The starting design is an antibody Fv, a pair of heavy and light variable domains, set against an HTH LytTR-type domain-containing protein from Sporanaerobium hydrogeniformans.

Target sequence: MTTKNKQLQVAVSRILYADYQDRCVCIHLKDCTVPVSGSFATLCGLLGPYPQFQPCFKGVLVNLKEVRELGGDSLVLKNGERLPVSRRLQRQVQQQRLSLAEGSLRGEWL

Starting design: VH: EVQLVESGGGLVQPGGSLRLSCAASGFRFRHYALNWVRQAPGKGLEWVGFIRRKLYNYTTEYSTSVKGRFTISRDNSKNTLYLQMNSLRAEDTAVYYCARGKPGTQLNFWGQGTLVTVSS VL: DIQMTQSPSSLSASVGDRVTITCRASSSVYTLHWYQQKPGKAPKLLIYDADELYSGVPSRFSGSGSGTDYTLTISSLQPEDFATYYCQQFKDGRQTFGQGTKLEIK

The predicted pose of the binder on its target:
């Protein structure tokens, strides 16, 4: 993935989530939001090797390592931001979150 | 360059109404939650409320001190945030700031503020 | 709503001093931010998510804490640091500022 937005470089660990709205693909970092070129599908493919990234809603890809709470129709990030979770995806989000926790004894998940 | 410019402050009698505006530029307006924060003269900051971005169908939240009296809205075609204040009281006297942020995230851009004075 | 109590309410200090300001929540919060405000100006973000330094903020500012207890530290006070400092919490769609700590020259 390459962006032309002023030499920005994005470390995967700083990504909270990505979304697609108003014909803009955006990466949401802890302190800013960066528009990126290309399709949302392309971004999802590029992040696919990183198991923490999971679709949770139409046009929303969340970093599960940044999730504090997972509810039935929403989740809360460690920074307090709430994202919607579709009914269709809720089970997959929960299952992937549990899968990531199996590799950790420290309870970094909420 | 991100800019937020408040306007519409002034003197109003108790029980009156006033509408504040915040003109936004330099960012994709629809992608951000927008906040109102006020500060009474010589006092601390008080969150008034916010309006969420398009992902959440622009829902709102209010502090208990203003709920039922104040209404936050946005006009995304004009990149403008509004605060409609009704049933104004003396304790509503403050400088009113608009600020860009997300729920549970930092308020990293603020306007200059507009003064509202509620007095007979 | 969650109440945020800052200590001290005011503080006198000299240039070069190490200054510590605390913020205590009435119950656990999701996140906490620190702001600086000078007279006649809008607040400026210093620290977000308890311990993250905002872009352009001098490294003498630092934050720490979790749960209910949070601290802002200025390691070597400079003349431009005399201001009022606020903490801000967020939980469940609601936000609360602390009452502020005024830092004055001694």
């Amino acid at each position: 993935m390459t962006t032309k937005n002023k030499q920005l470089q994005v470390a995967v660990s700083r990504i909270l989530y990505a979304d697609y709205q108003d014909r803009c693909v955006c990466i949401h970092l802890k302190d800013c939001t960066v528009p990126v070129s290309g399709s949302f599908a392309t971004l999802c493919g590029l992040l696919g090797p990183y198991p923490q990234f999971q679709p949770c809603f139409k046009g929303v890809l969340v970093n599960l390592k940044e999730v504090r709470e997972l509810g039935g129709d929403s989740l809360v990030l460690k920074n307090g931001e709430r994202l919607p979770v579709s009914r269709r995806l809720q089970r997959q989000v929960q299952q992937q979150r549990l899968s990531l926790a199996e590799g950790s004894l420290r309870g970094e998940w909420l | 360059e991100v800019q937020l410019v408040e306007s519409g402050g002034g003197l109003v009698q108790p029980g009156g109404s006033l509408r504040l505006s915040c003109a936004a530029s330099g960012f994709r307006f629809r992608h951000y939650a927008l906040n109102w924060v006020r500060q009474a003269p010589g006092k601390g900051l008080e969150w008034v409320g916010f309006i969420r971005r398009k992902l959440y169908n622009y829902t709102t939240e209010y502090s208990t001190s203003v709920k039922g009296r104040f209404t936050i809205s946005r006009d995304n075609s004009k990149n403008t945030l509004y605060l409609q204040m009704n049933s104004l009281r003396a304790e509503d006297t403050a400088v009113y700031y608009c600020a860009r942020g997300k729920p549970g995230t930092q308020l990293n851009f603020w306007g200059q503020g507009t003064l509202v004075t509620v007095s007979s | 709503d969650i109440q945020m109590t800052q200590s001290p309410s005011s503080l006198s200090a000299s240039v070069g001093d190490r200054v510590t300001i605390t913020c205590r929540a009435s119950s656990s919060v999701y996140t906490l931010h620190w702001y600086q405000q000078k007279p006649g100006k809008a607040p400026k973000l210093l620290i977000y998510d308890a311990d993250e330094l905002y872009s352009g903020v001098p490294s003498r500012f630092s934050g720490s804490g979790s749960g209910t207890d949070y601290t802002l530290t200025i390691s070597s006070l400079q003349p431009e640091d005399f201001a009022t400092y606020y903490c801000q919490q967020f939980k469940d769609g609601r936000q609360t500022f602390g009452q502020g700590t005024k830092l004055e020259i001694k």

Binder residues carry H: or L: for the heavy or light chain, and residues without a prefix are the target's. Numbering runs sequentially along each chain, not by an antibody scheme. All structures and binding effects here are computed, not measured.

The Fv sits mostly on the target's strands and the loops between them. CDR-H2 reaches the acidic Asp19, Asp22 and Glu81 and the hydrophobic Phe57, Val60 and Pro84. CDR-H1 rests near Cys24, CDR-H3 reaches His28 and Lys30, and the light chain covers Arg68 and Gly80. Each mutant is made from, and compared with, the best design so far, called the parent.

Q: H:Leu55 packs against Phe57, Val60 and Pro84, while the framework residue L:Tyr48 grazes Arg14, Lys30 and Asp31. What does H:Leu55→Arg/L:Tyr48→Trp do?

A: Computed binding goes down sharply, and the mutant has no reliable pose. A charge on that hydrophobic patch is a plausible cause, though the bulkier tryptophan could contribute.

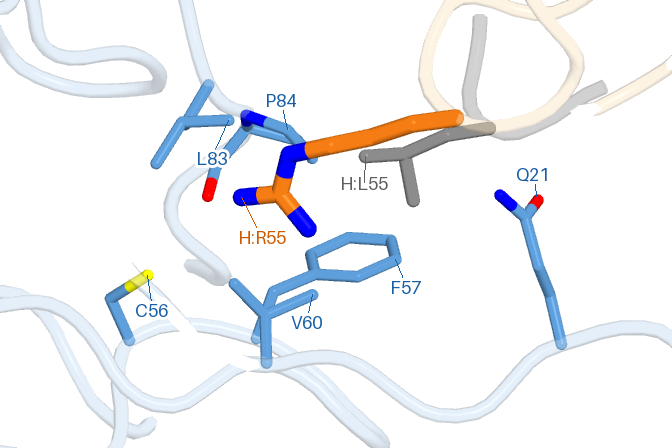
H:Leu55→Arg laid onto the parent's pose near Phe57, Val60 and Pro84, with the old side chain gray, the new one orange and target residues blue. Each close-up shows one of several predicted models, with close polar atoms joined by dashes; the discussion ignores those that don't recur across predictions.

Q: H:Arg53 hydrogen-bonds to Tyr17 and forms salt bridges with Asp19 and Glu81, and L:Thr31 rests on Asn79. How does H:Arg53→Ser/L:Thr31→Ser fare?

A: It ranks far worse and cannot be placed with confidence. Serine lacks arginine's reach and charge, which seems a bigger loss than threonine's methyl group, but the two are not separated here.

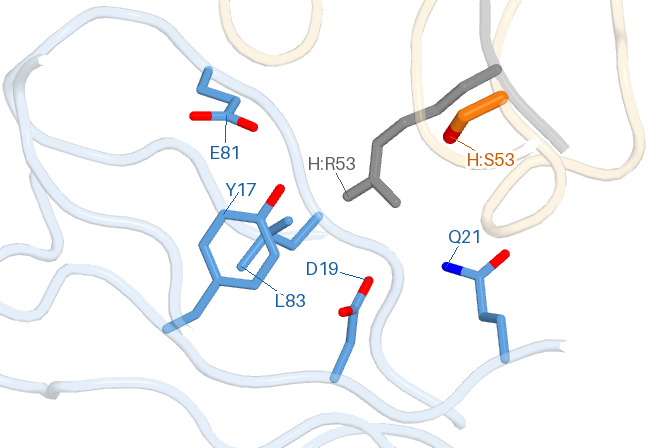
H:Arg53→Ser, shown with Tyr17, Asp19 and Glu81.

Q: What about H:Arg53→Trp/L:Tyr48→Gly, which changes the same arginine and the tyrosine beside Arg14, Lys30 and Asp31?

A: Computed binding goes far down, with no trustworthy pose. Tryptophan is large but cannot form salt bridges, and glycine removes a framework side chain altogether. Either could be responsible.

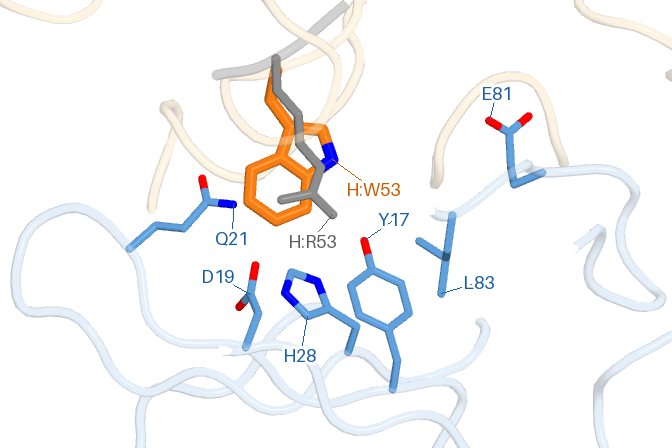
H:Arg53→Trp, shown with Tyr17, Asp19, His28 and Glu81.

Q: L:Glu52 forms a salt bridge with Lys30, which L:Tyr48 also brushes. What happens with L:Tyr48→Arg/L:Glu52→Tyr?

A: The mutant ranks far worse, and its placement is uncertain. Removing an acid and adding a base near Arg14 and Lys30 may turn attraction into repulsion.

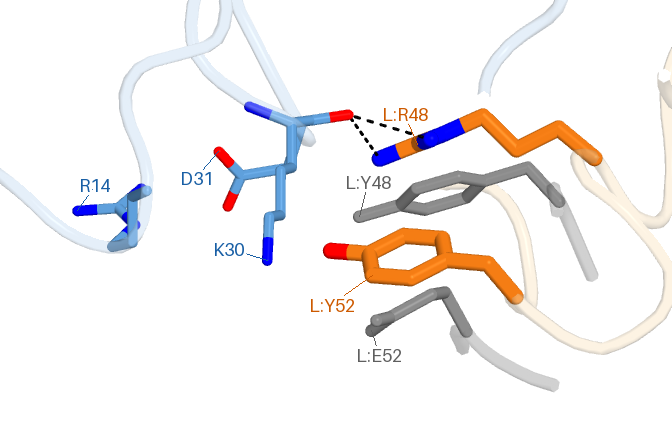
L:Tyr48→Arg/L:Glu52→Tyr, shown with Arg14, Lys30 and Asp31.

Q: H:Leu55 lies on its hydrophobic patch, and H:Gly104 only skims Asn79 and Glu81. How does H:Leu55→Glu/H:Gly104→Arg compare?

A: Computed binding goes down steeply, again without a dependable pose. Charges of both signs at H:55 have now fared badly, consistent with a nonpolar site, though an arginine in place of glycine could also crowd CDR-H3.

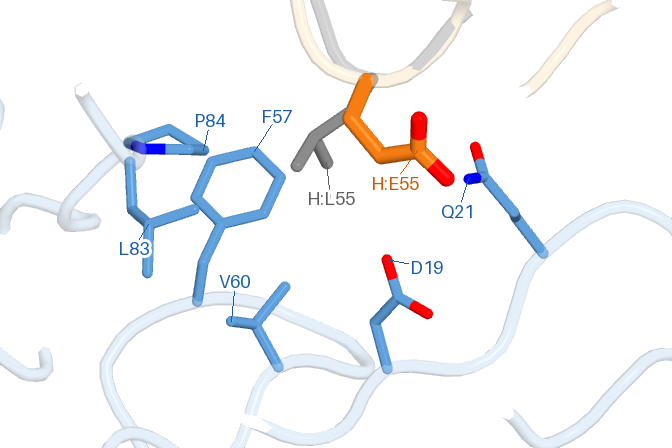
H:Leu55→Glu laid onto the parent's pose near Asp19, Phe57, Val60 and Pro84.

Q: H:Tyr56 hydrogen-bonds to the backbone of Arg82 and Leu83, and packs against both and Pro84. What does H:Tyr56→Val do?

A: It ranks far better and becomes the parent. Valine keeps the packing on Arg82 and Leu83 without the hydrogen bonds. Elsewhere, H:Lys102 leaves Tyr17 for Asp31 and the Leu29 backbone, the H:Arg53–Glu81 and H:Lys54–Asp22 salt bridges open, and H:Arg52 comes near the like-charged Arg82. These contacts do not readily explain the gain. Perhaps the smaller side chain lets the Fv settle more comfortably.

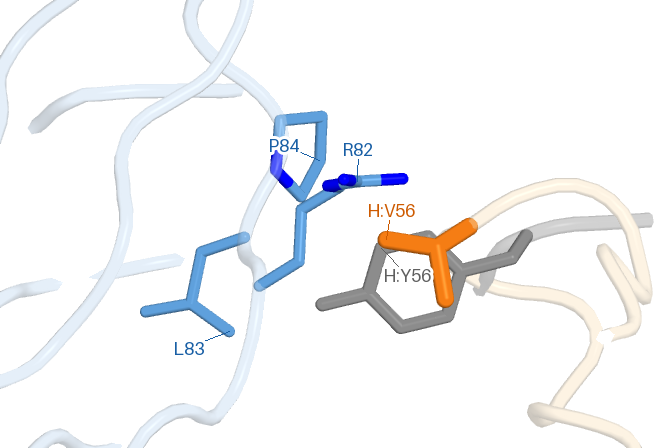
H:Tyr56→Val, shown with Arg82, Leu83 and Pro84.

Q: In CDR-H1, H:Arg28 packs on Cys24 and H:Tyr32 lightly touches Thr33. How does H:Arg28→Trp/H:Tyr32→Arg fare?

A: Computed binding goes down. The tryptophan only grazes Cys24, and the new arginine makes no more of Thr33 than tyrosine did. Some packing appears to be lost with nothing in return.

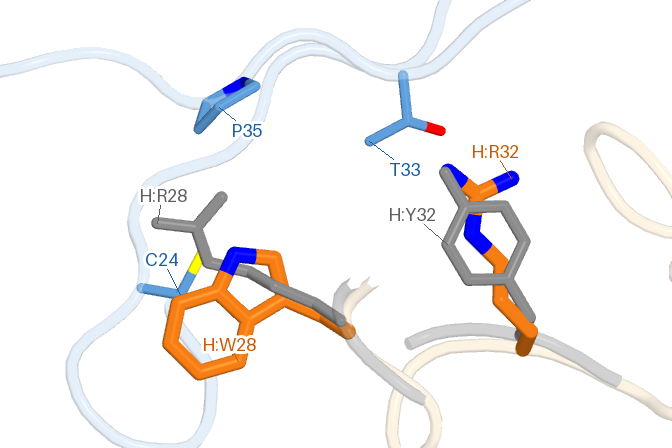
H:Arg28→Trp/H:Tyr32→Arg, shown with Cys24, Thr33 and Pro35.

Q: In this parent, H:Arg53 bonds to Tyr17 and pairs with Asp19. What does H:Arg53→Asn do on its own?

A: The mutant ranks worse. Asparagine makes no lasting contact with the target, and H:Leu55 slips off Phe57. H:Lys54 regains Asp22 and H:His31 packs on Gln21, but that does not compensate. This single substitution, like the serine and tryptophan mutants, suggests that the site favors a long, positive side chain.

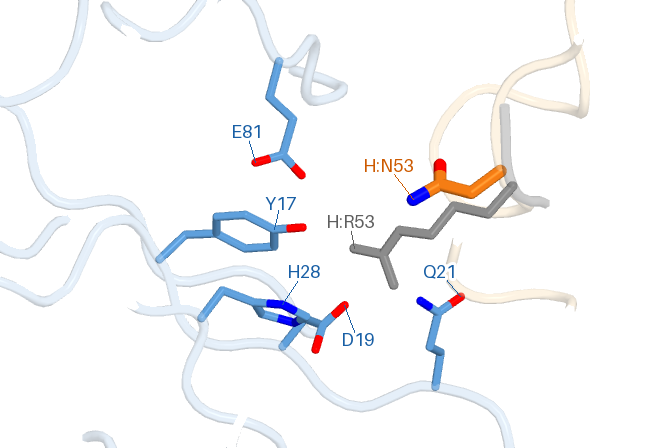
H:Arg53→Asn, shown with Tyr17, Asp19 and Glu81.

Q: H:Arg28 and H:His31 both pack on Cys24, and the histidine also bonds to the Gln21 backbone. What comes of H:Arg28→Thr/H:His31→Arg?

A: Computed binding goes down. The new arginine keeps the backbone bond, packs on Cys26 and forms a salt bridge with Asp19, while threonine loses touch with the target. Uncovering Cys24 may outweigh the gains, or the arginine may compete with H:Arg53 for Asp19.

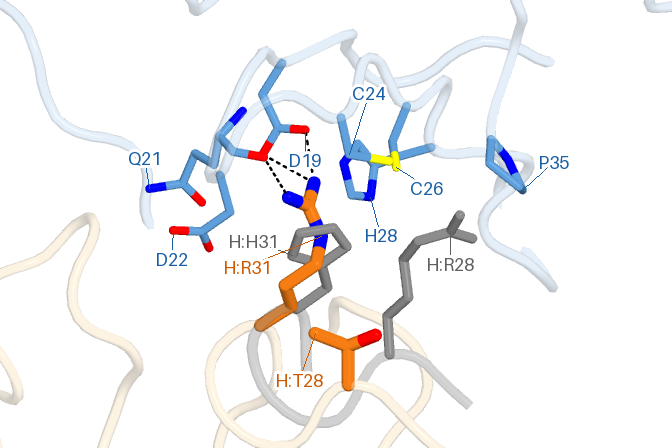
H:Arg28→Thr/H:His31→Arg, shown with Asp19, Gln21, Cys24 and Cys26.

Q: H:Tyr32 and H:Asn108 make only glancing contact, with Thr33 and Asp31 respectively. How does H:Tyr32→Arg/H:Asn108→Ser rank?

A: Worse than the parent. Arginine still just brushes Thr33, and serine has no steady partner. H:His31 trades Cys24 for a hydrogen bond to Asp22, H:Leu55 loses Phe57, H:Arg53 regains Glu81 and L:Tyr30 picks up Val76. Both mutants with H:Arg32 rank worse, so the tyrosine may help shape the loop, though neither isolates it.

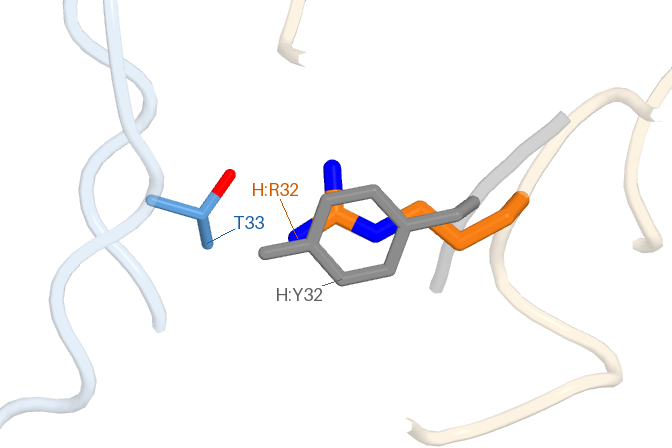
H:Tyr32→Arg, shown with Thr33.

Q: H:Lys102 lies along Lys30, Asp31 and Cys32, bonding to Thr33 and the backbone of Leu29 and Cys32. L:Tyr30 packs on Arg68, bonds to it through its own backbone and hydrogen-bonds to Glu69. What does H:Lys102→Gln/L:Tyr30→Trp do?

A: Computed binding goes up, and this mutant becomes the parent. Glutamine swings over to pack on and bond with Glu81, while H:Pro103 moves from Glu81 to Asp31 and Cys32, and H:Gln106 loses its bond to the Lys30 backbone. Tryptophan keeps the backbone bond and spreads across Arg68, Glu69 and Val76. The broader ring may help, as may removing a positive charge near Lys30, but the credit cannot be divided.

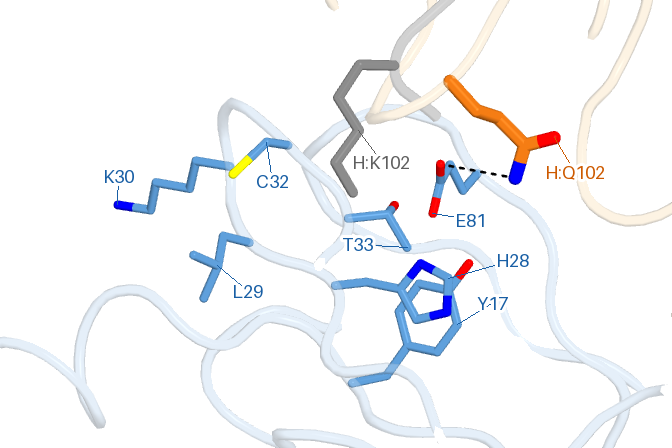
H:Lys102→Gln, shown with Leu29, Lys30, Cys32, Thr33 and Glu81.

Q: H:Arg30 packs against Asp22 and forms a salt bridge with it. What happens with H:Arg30→Ser?

A: Computed binding stays about level, so the parent is kept. Serine hardly reaches Asp22, but H:Lys54 takes over the salt bridge, which may cushion the loss. H:Leu55 also leaves Phe57, with little apparent cost.

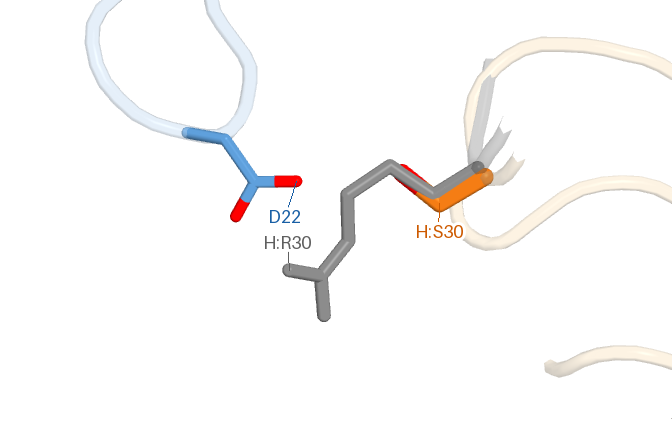
H:Arg30→Ser, shown with Asp22.

Q: H:Leu55 spans Phe57, Val60 and Pro84 in the parent. How does H:Leu55→Val fare?

A: It ranks worse. Valine reaches only Pro84, so being hydrophobic is apparently not enough. The side chain probably needs length to cover the patch.

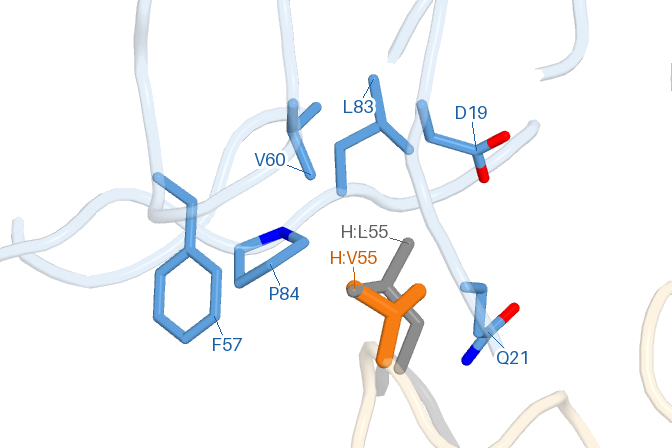
H:Leu55→Val, shown with Phe57, Val60 and Pro84.

Q: And H:Leu55→Phe, on the same patch?

A: The ranking is about unchanged, and leucine stays. The ring keeps Val60 and Pro84, and exchanges Phe57 for Tyr17, Gln21 and Leu83. H:Val56 gains Pro84 while L:Tyr48 loses Asp31. The site seems to accept either large nonpolar residue, with no clear reward for the extra surface.

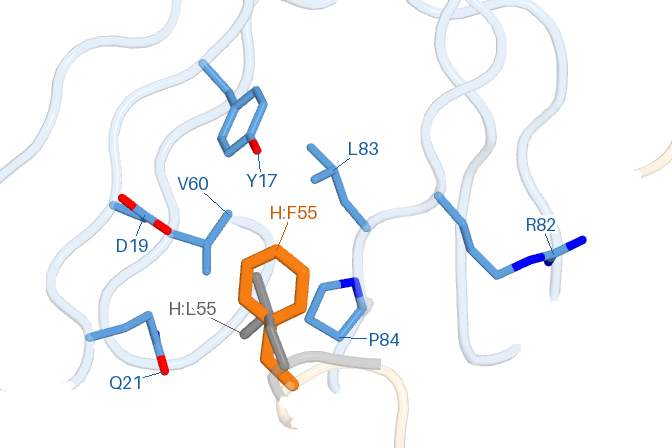
H:Leu55→Phe, shown with Tyr17, Gln21, Val60, Leu83 and Pro84.

Q: H:Arg30 pairs with Asp22, and H:Thr105 packs on Gly80. What does H:Arg30→Phe/H:Thr105→Asn do?

A: Computed binding goes down. Phenylalanine packs on Gln21 and Asp22, while asparagine only skims Asn79, Gly80 and Glu81. H:Lys54 again picks up Asp22 and L:Trp30 gains Gly80, but H:Gln102 loses Glu81 and H:His31 loses its bond to Gln21. Since serine is tolerated at H:30, the cost more likely comes from the ring's bulk or the change at H:105 than from the missing charge.

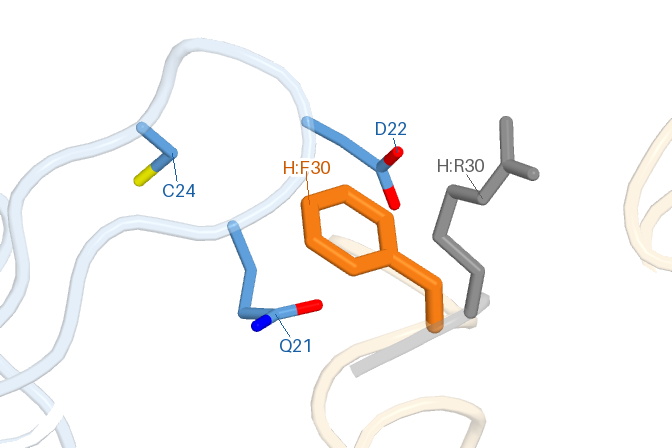
H:Arg30→Phe, shown with Gln21, Asp22 and Cys24.

Q: H:His31 packs on Gln21 and Cys24 and bonds to the Gln21 backbone. H:Pro103 lies against Lys30, Asp31 and Cys32. How does H:His31→Met/H:Pro103→Gly compare?

A: It ranks better and is carried forward as the parent. Methionine packs on Cys26, and glycine just grazes Asn79 and Glu81. H:Gln102 leaves Glu81 for Asp31 and the Leu29 backbone, H:Arg28 gains Pro35, and H:Arg30 loses its salt bridge. Methionine may suit the nonpolar cysteine, and glycine may free CDR-H3 to put glutamine where proline was, but neither is tested alone.

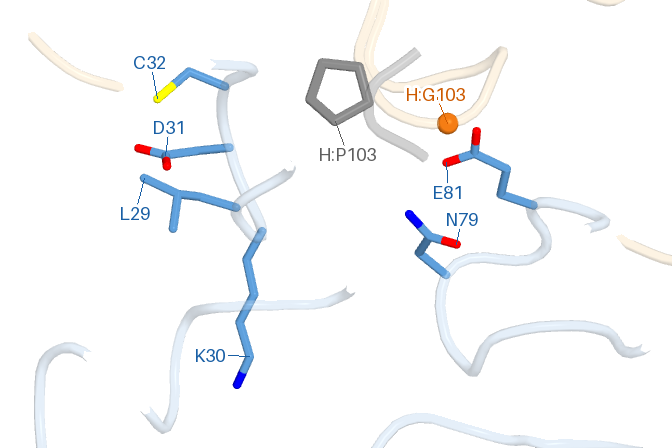
H:Pro103→Gly, shown with Lys30, Asp31, Cys32, Asn79 and Glu81.

Q: H:Tyr32 now packs on Thr33, and H:Gly103 has only faint contact with Asn79 and Glu81. What comes of H:Tyr32→Gly/H:Gly103→Leu?

A: Computed binding goes down. Glycine at H:32 loses Thr33. Leucine packs on His28, Leu29 and Lys30, and L:Trp30 gains Glu69, but H:Gln102 loses Asp31 and its bonds to the Leu29 and Cys32 backbone. Leucine may be displacing the glutamine, although the missing tyrosine could matter as much.

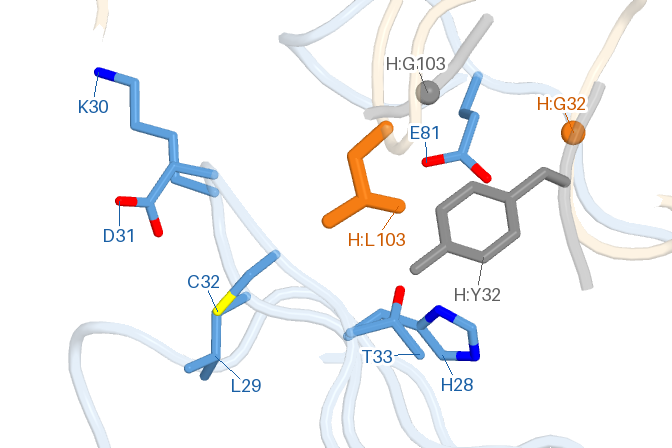
H:Tyr32→Gly/H:Gly103→Leu, shown with His28, Leu29, Lys30, Cys32 and Thr33.

The best design overall carries H:His31→Met/H:Tyr56→Val/H:Lys102→Gln/H:Pro103→Gly/L:Tyr30→Trp. It ranks far better than the start, and its predicted interface is confident.

Final design: VH: EVQLVESGGGLVQPGGSLRLSCAASGFRFRMYALNWVRQAPGKGLEWVGFIRRKLVNYTTEYSTSVKGRFTISRDNSKNTLYLQMNSLRAEDTAVYYCARGQGGTQLNFWGQGTLVTVSS VL: DIQMTQSPSSLSASVGDRVTITCRASSSVWTLHWYQQKPGKAPKLLIYDADELYSGVPSRFSGSGSGTDYTLTISSLQPEDFATYYCQQFKDGRQTFGQGTKLEIK

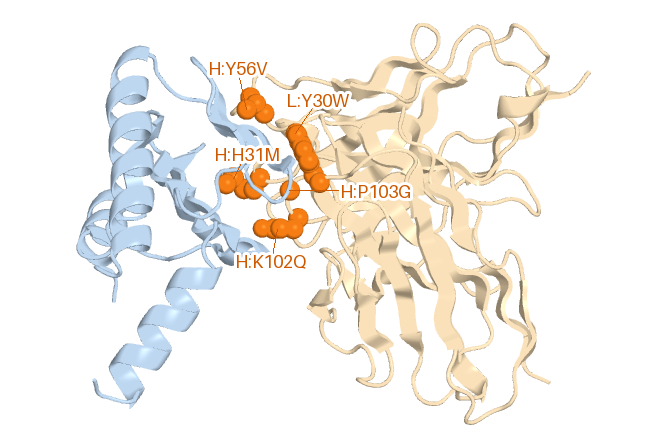
The whole final complex, with the target pale blue, the binder pale orange and the side chains that differ from the start as orange spheres.

So what does this target want? The clearest predictions concern CDR-H2. They favor arginine at H:53 to meet Tyr17 and Asp19, leucine or phenylalanine at H:55 to cover Val60 and Pro84, and a compact valine over tyrosine at H:56, against Arg82 and Leu83.

The other preferences rest on paired substitutions and are less certain. The predictions favor glutamine at H:102, bonding to Thr33 and the Leu29 and Cys32 backbone, with glycine beside it at H:103. They also favor methionine at H:31 on Cys26 and tryptophan at L:30 across Arg68, Val76 and Gly80. Keeping H:Arg28 on Cys24 and Pro35, H:Tyr32 on Thr33 and L:Tyr48 by Arg14 and Asp31 looks prudent, while H:30 tolerates serine.

The predictions argue against a short or charged residue at H:55, giving up the arginine at H:53, and making the light chain more positive near Arg14 and Lys30. Nor do they reliably reward an added salt bridge or hydrogen bond: the one large gain from a single substitution comes with several such bonds lost.